Biochemist: The target is a thioredoxin domain-containing protein from Burkholderiales, possibly just one domain of it: MLSLCAPLAAALEIVPFSAEALAQAQRADAPIALHFHSKSCGTCRLQAKAFEAMRADTGLALTLLVVDFDEDRETSRAFRVMAPGALIVLRGSVERARLLGVVEPERLRAALRSAL

The starting binder is a nanobody: QVQLQESGGGLVMTGGSLRLSCAVSGRNSDRLSMAWFRQAPGKEREFVSGMNRSGSRTYSADSVKDRFTISRDKTKNTVYLQMNSLKPEDTAVYYCAASFLPPFLVSVTEKGYAYWGQGTQVTVSS

In silico complex, binder last:
């Protein structure tokens, strides 16, 4: 029996940051992104809403790691993120994009695609 | 405070070679991730080549990856860009850039770099 359906490309997966997830993406030369989020940040809420809507985009196959800007100062310092609302997009060990305070969904999507 | 100074630019014929230098000074300057960018007249500044802080990983833009090589001499605290098989399209002001990034990371975006030199002109004639 022949399979008539290829597996769909993975969609955007949004999960909490972990050093292990980042290291795994680095080893696999995989696309991954970091969203630096604070609960008190209105920009962050707009960005998170845009990312959630992007889960429907089957061509946007990467993992978005949500960094708690309020509790994870070490990760923010390591990536030189001085304020919440930053999006950093990586392919393995190469930083492809860095957006600061951008809320427009099309600009956020374009940044995520730069890692694919 | 980190300081960067480029040198070695000039006029060269198509097909020629040139080596740019970036003298690096300042506190903890041996722990910097380094890159070269360039800007042609009327264009946005673009990534050319970069290296992580140990120099163990390098990454170059597709347009130059078989012609340009980034390297570092730790004893002179100097970063180089060896440019071979030069083309008129390579004409630009070349900038050295640096930042304290995670040890493994090379950034291709201007916003990844905190420190910049003043630039050196490279002109490739037909």
């Amino acid at each position: 029996m022949l399979s008539l359906c290829a597996p769909l490309a993975a969609a955007l997966e949004i999960v909490p940051f972990s050093a292990e997830a980042l290291a795994q993406a680095q080893r696999a030369d995989a696309p991954i992104a970091l969203h630096f989020h604070s609960k008190s940040c209105g920009t962050c809420r707009l960005q998170a809403k845009a990312f959630e809507a992007m889960r429907a985009d089957t061509g946007l196959a990467l993992t978005l790691l949500v960094v708690d800007f309020d509790e994870d100062r070490e990760t923010s310092r390591a990536f030189r993120v001085m304020a919440p609302g930053a999006l950093i997009v990586l392919r393995g060990s190469v930083e492809r994009a860095r957006l600061l305070g951008v809320v427009e969904p099309e600009r956020l999507r374009a940044a995520l695609r730069s890692a694919l | 405070q980190v300081q960067l100074q480029e040198s070695g630019g000039g006029l060269v014929m198509t097909g020629g070679s040139l080596r740019l230098s970036c003298a690096v000074s300042g506190r903890n300057s041996d722990r910097l991730s380094m890159a070269w960018f360039r800007q042609a007249p009327g264009k946005e500044r673009e990534f050319v080549s970069g290296m992580n802080r140990s120099g163990s990983r390098t990454y170059s833009a597709d347009s130059v990856k078989d012609r340009f090589t980034i390297s570092r001499d730790k004893t002179k605290n100097t970063v180089y860009l060896q440019m071979n098989s030069l083309k008129p399209e390579d004409t630009a002001v070349y900038y050295c850039a640096a930042s304290f990034l995670p040890p493994f990371l090379v950034s291709v975006t201007e916003k990844g770099y905190a420190y910049w030199g003043q630039g050196t002109q490279v002109t490739v004639s037909s």

Where do they meet?

Structural biologist: Mainly along the binder's CDR3, numbering each chain sequentially. The backbone of its Val106 and Val108 hydrogen-bonds to the target's Ser93 and Glu95, at a strand's edge, while neighbouring side chains reach Gln26, Ala78, Phe79, Arg80 and Arg98. All structures and outcomes here are computed, not measured.

Biochemist: The binder's Leu32, in CDR1, makes no lasting target contact. Does the L32Y variant show enhanced predicted affinity?

Structural biologist: Yes, enhanced, making it the best design so far. Tyr32 makes no lasting contact either, so the interface doesn't explain the gain.

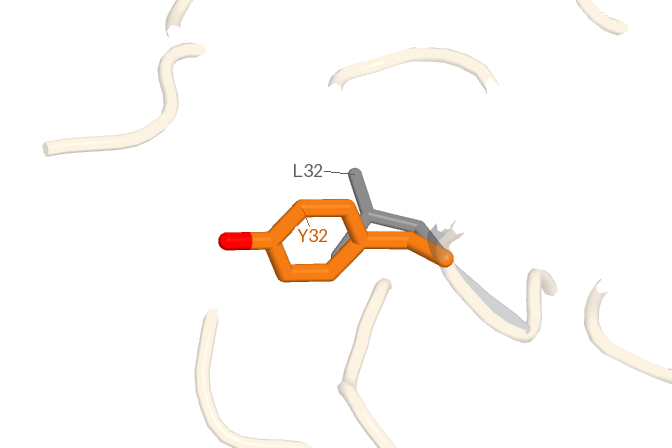
L32Y, with no target residue near enough to draw; close-ups show old side chains gray, new ones orange and target residues blue. Throughout, dashed lines are the polar contacts of just the one model drawn; the description keeps to bonds found in a majority of the models.

Biochemist: The binder's Phe104, in CDR3, grazes the target's Gln26 and Ser93. Any predicted binding penalty from F104W?

Structural biologist: None; it's a bonus, and we keep it. Trp104 rests against the target's Leu22, Gln26, Phe79 and Ser93, and the binder's Leu105 gains contact with Val94. The larger ring probably fills this partly hydrophobic patch better.

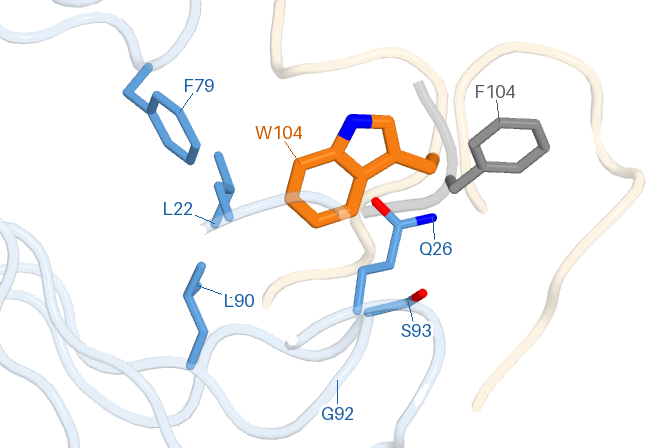
F104W beside the target's Leu22, Gln26, Phe79 and Ser93.

Biochemist: The binder's Ser107 lies against the target's Glu95 and hydrogen-bonds to it. Might S107A be expected to bind more poorly than the best design so far?

Structural biologist: Yes, far poorer binding is expected, with no reliable pose. Alanine lacks the hydroxyl, which suggests that hydrogen bond matters.

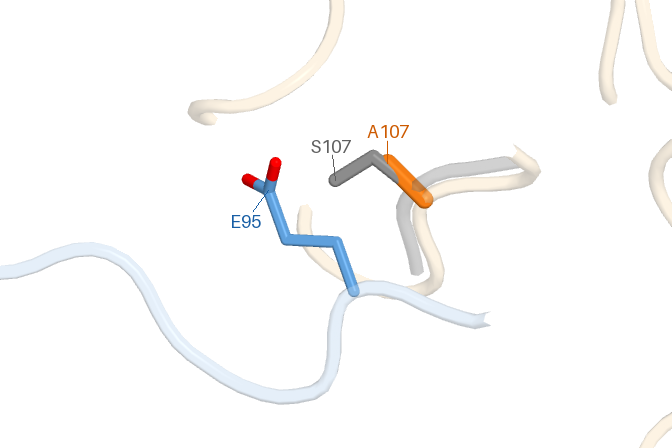
S107A beside the target's Glu95.

Biochemist: The binder's Leu105 nestles against the target's Phe79, Val94 and Glu95. Is L105K predicted to be a stronger binder, a weaker one, or no different?

Structural biologist: Much weaker, and its placement is uncertain. Despite the nearby glutamate, lysine probably brings charge where leucine's hydrophobic bulk fits.

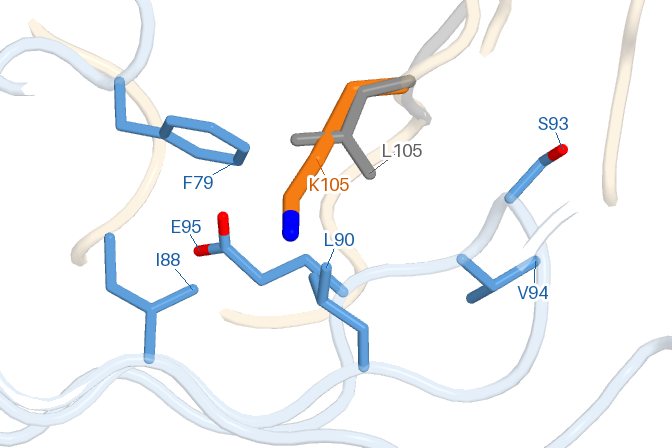
L105K, laid onto the earlier pose, near the target's Phe79, Val94 and Glu95.

Biochemist: The binder's Tyr113 only brushes the target's Arg80. Is binding predicted to be better with Y113E?

Structural biologist: No, far worse, with no convincing pose. So light a contact hardly explains that; perhaps the ring supports CDR3's shape.

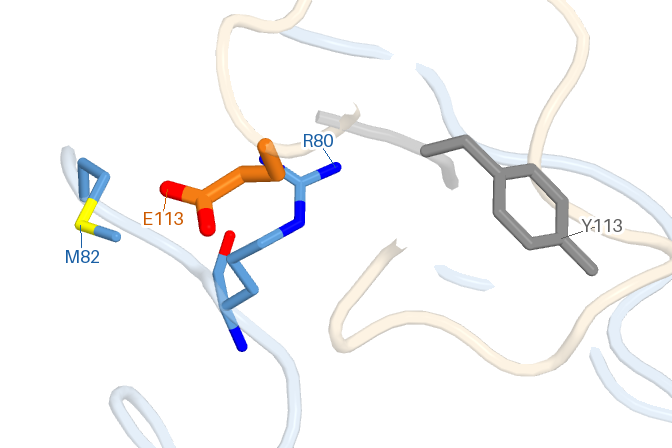
Y113E, laid onto the earlier pose, near the target's Arg80 and Met82.

Biochemist: The binder's Leu101 lightly touches the target's Ala78 and Arg98. Does L101F favour or disfavour predicted binding?

Structural biologist: It strongly disfavours it. Phe101 leans on the target's Arg80, but the binder's Lys111 loses Arg98. The ring may disturb its neighbours.

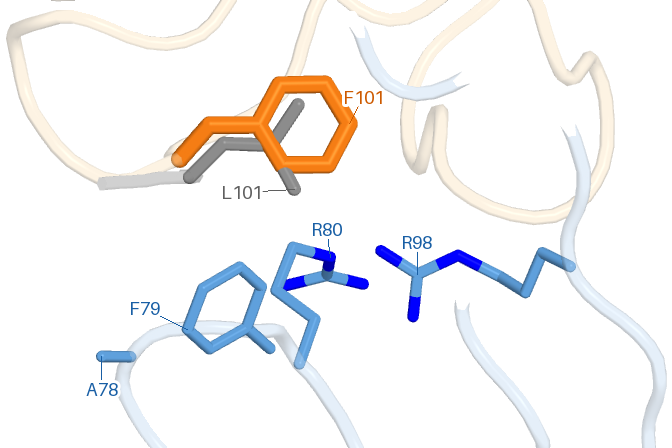
L101F among the target's Ala78, Phe79, Arg80 and Arg98.

Biochemist: The binder's Trp104 covers the target's Leu22, Gln26, Phe79 and Ser93. Does W104H enhance predicted affinity over the best design so far?

Structural biologist: No, it is greatly diminished. His104 merely skims Ser93, the binder shifts, and its Leu105 loses Val94 and Glu95. A smaller, more polar ring apparently cannot fill the patch.

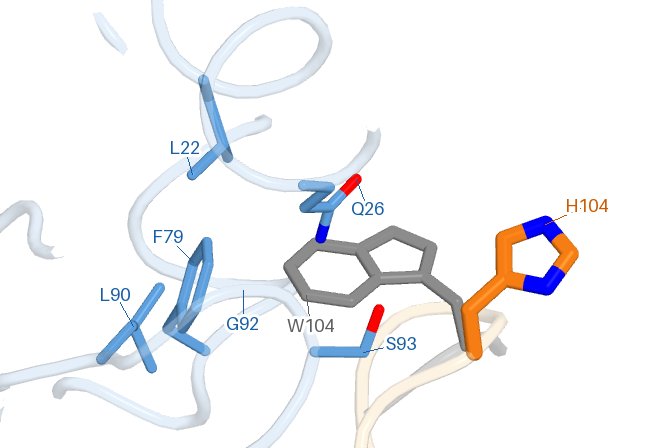
W104H near the target's Leu22, Gln26, Phe79 and Ser93.

Biochemist: Back to the binder's Leu101, with its light hold on Ala78 and Arg98. Any predicted penalty from L101M?

Structural biologist: Yes, a penalty, though smaller than with phenylalanine. Met101 just reaches the target's Ala78. Leucine's compact, branched shape may suit this spot better than either.

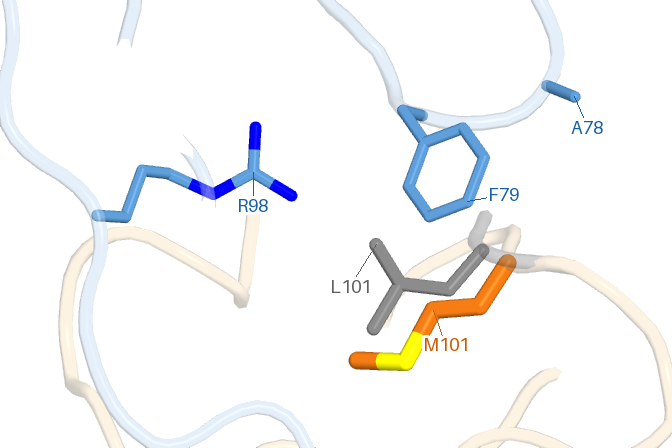
L101M near the target's Ala78, Phe79 and Arg98.

Biochemist: Might S107N, replacing the binder's serine that bonds to the target's Glu95, be expected to bind more poorly?

Structural biologist: Yes, far more poorly, with no dependable pose. Asparagine can donate hydrogen bonds but is bulkier. Taken with alanine, this suggests a need for both small size and a hydroxyl.

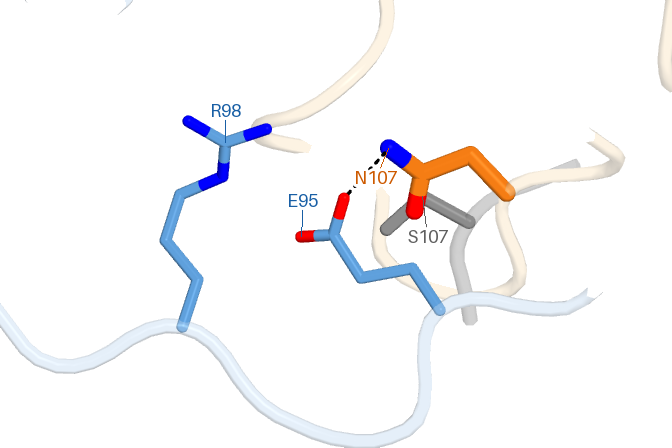
S107N near the target's Glu95 and Arg98.

Biochemist: The binder's Pro102 sits against the target's Ala78 and Phe79. Where do the predictions put P102L: stronger, weaker or unchanged?

Structural biologist: Much weaker, without a trustworthy pose. Leucine is hydrophobic too, so proline's compactness or its restraint on the loop probably matters.

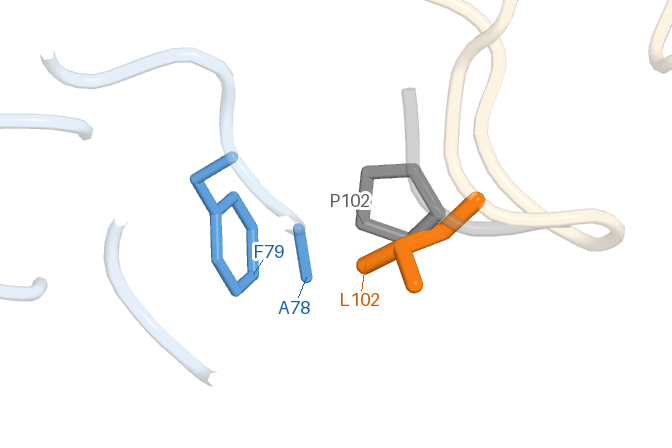
P102L beside the target's Ala78 and Phe79.

Biochemist: The backbone of the binder's Gly112 hydrogen-bonds to the target's Arg80. Is the nanobody predicted to bind better with G112A?

Structural biologist: Yes, better, and this becomes the best design so far. Ala112 makes only glancing contacts with Arg80, Glu95 and Arg98, but the binder's Leu101 now rests on Arg80 and its Thr109 on Arg98. Alanine may steady the loop, outweighing the lost hydrogen bond.

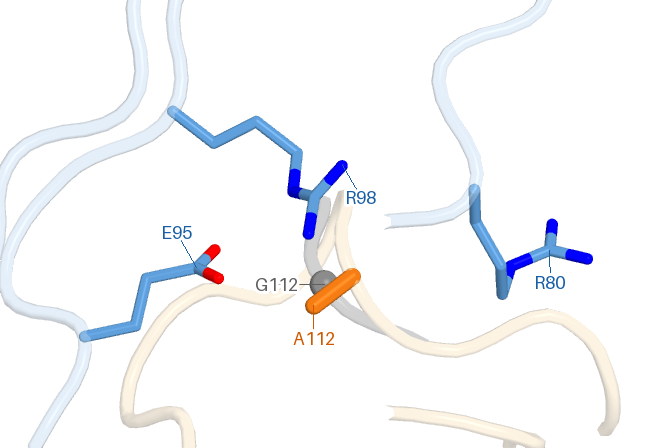
G112A near the target's Arg80, Glu95 and Arg98.

Biochemist: The binder's Thr109 now hydrogen-bonds to the target's Glu95 and contacts Ala97 and Arg98. Does T109V favour predicted binding?

Structural biologist: It disfavours it. Val109 touches all three but cannot make that bond, and the binder's Lys111 loses Arg98 and Leu100. Valine has nearly threonine's shape, so the missing hydroxyl is the likely cause.

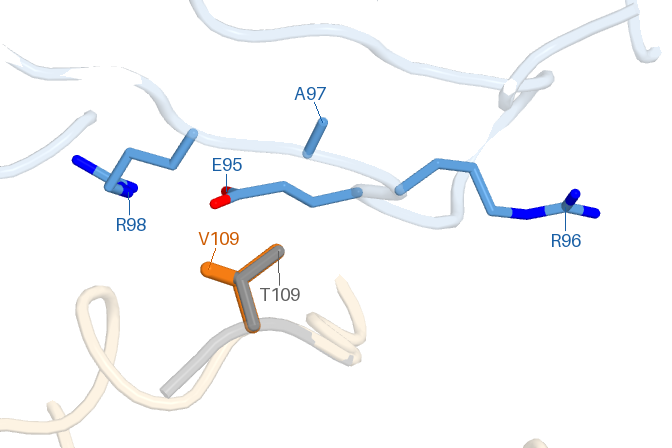
T109V along the target's Glu95, Arg96, Ala97 and Arg98.

Biochemist: With Ala112 in place, the binder's Leu101 rests on the target's Arg80. Does L101F enhance predicted affinity in this setting?

Structural biologist: No, it is sharply diminished. Phe101 only grazes Ala78 and Arg80. The binder's Ala112 settles onto Arg98, but Lys111 loses it again, so the ring seems a poor fit in both settings.

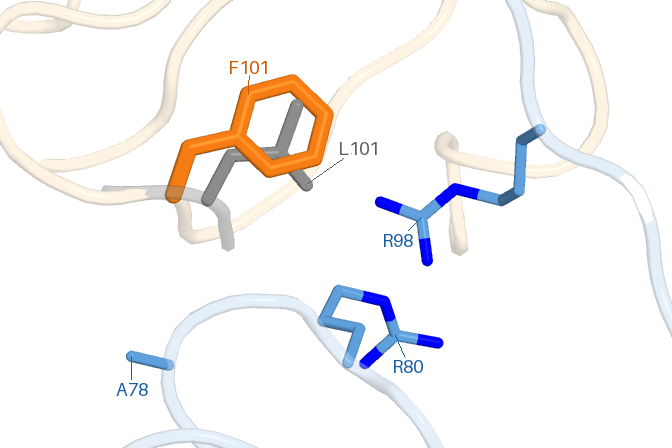
L101F near the target's Ala78, Arg80 and Arg98.

Biochemist: The binder's Lys111 lies against the target's Arg98 and Leu100. Any predicted penalty from K111E?

Structural biologist: None, and no bonus either, so lysine stays. Glu111 keeps Arg98 but not Leu100, and the binder's Thr109 trades Arg98 for Arg96. Charge here seems to matter little, and losing Leu100 alone appears tolerable.

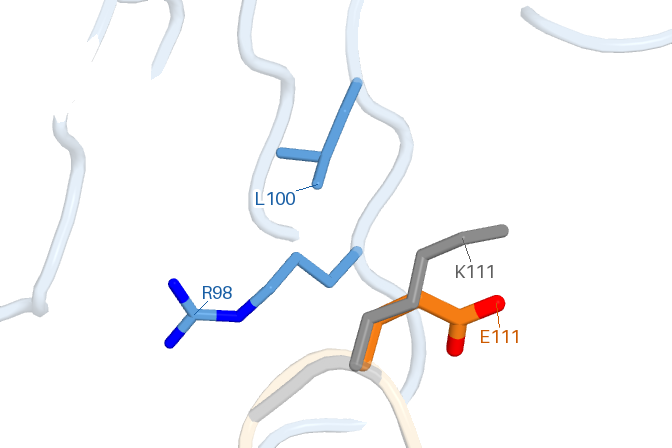
K111E beside the target's Arg98 and Leu100.

Biochemist: Might L105V, shortening the binder's leucine against the target's Phe79, Val94 and Glu95, be expected to bind more poorly?

Structural biologist: Yes, poorer binding is expected. Val105 only skims Phe79, Leu90, Ser93 and Glu95. The binder's Trp104 gains Leu90, while its Lys111 loses Leu100. Valine is hydrophobic, unlike the charged lysine, but probably too short.

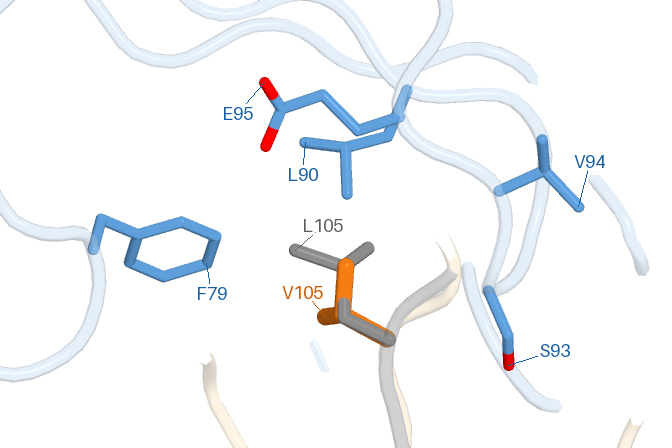
L105V among the target's Phe79, Leu90, Ser93, Val94 and Glu95.

Biochemist: Which design comes out best overall?

Structural biologist: The one carrying L32Y, F104W and G112A. It is predicted to bind far better than the start, with a confidently modelled interface: QVQLQESGGGLVMTGGSLRLSCAVSGRNSDRYSMAWFRQAPGKEREFVSGMNRSGSRTYSADSVKDRFTISRDKTKNTVYLQMNSLKPEDTAVYYCAASFLPPWLVSVTEKAYAYWGQGTQVTVSS

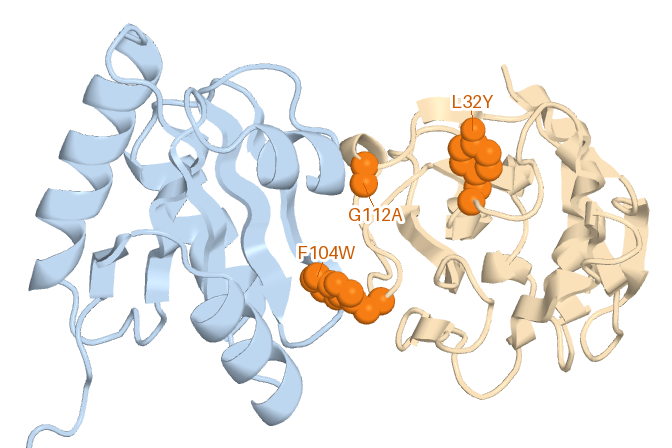
The final complex, target pale blue and binder pale orange, with side chains that differ from the start as orange spheres.

Biochemist: So what does this target want from a binder?

Structural biologist: The predictions favour a CDR3 whose backbone at 106 and 108 pairs with the target's strand edge, with small hydroxyl side chains, Ser107 and Thr109, bonding to the target's Glu95. Around the target's Phe79 they favour well-fitted hydrophobic groups: a large tryptophan at binder position 104, leucine at 105 and proline at 102.

Near the target's Arg80, they prefer Leu101, Ala112 and Tyr113 on the binder. Tyr32 helps for unclear reasons, and position 111 accepts either lysine or glutamate. They argue against removing either hydroxyl, shrinking 104 or 105, putting lysine at 105 or glutamate at 113, swapping out Pro102, and placing phenylalanine or methionine at 101.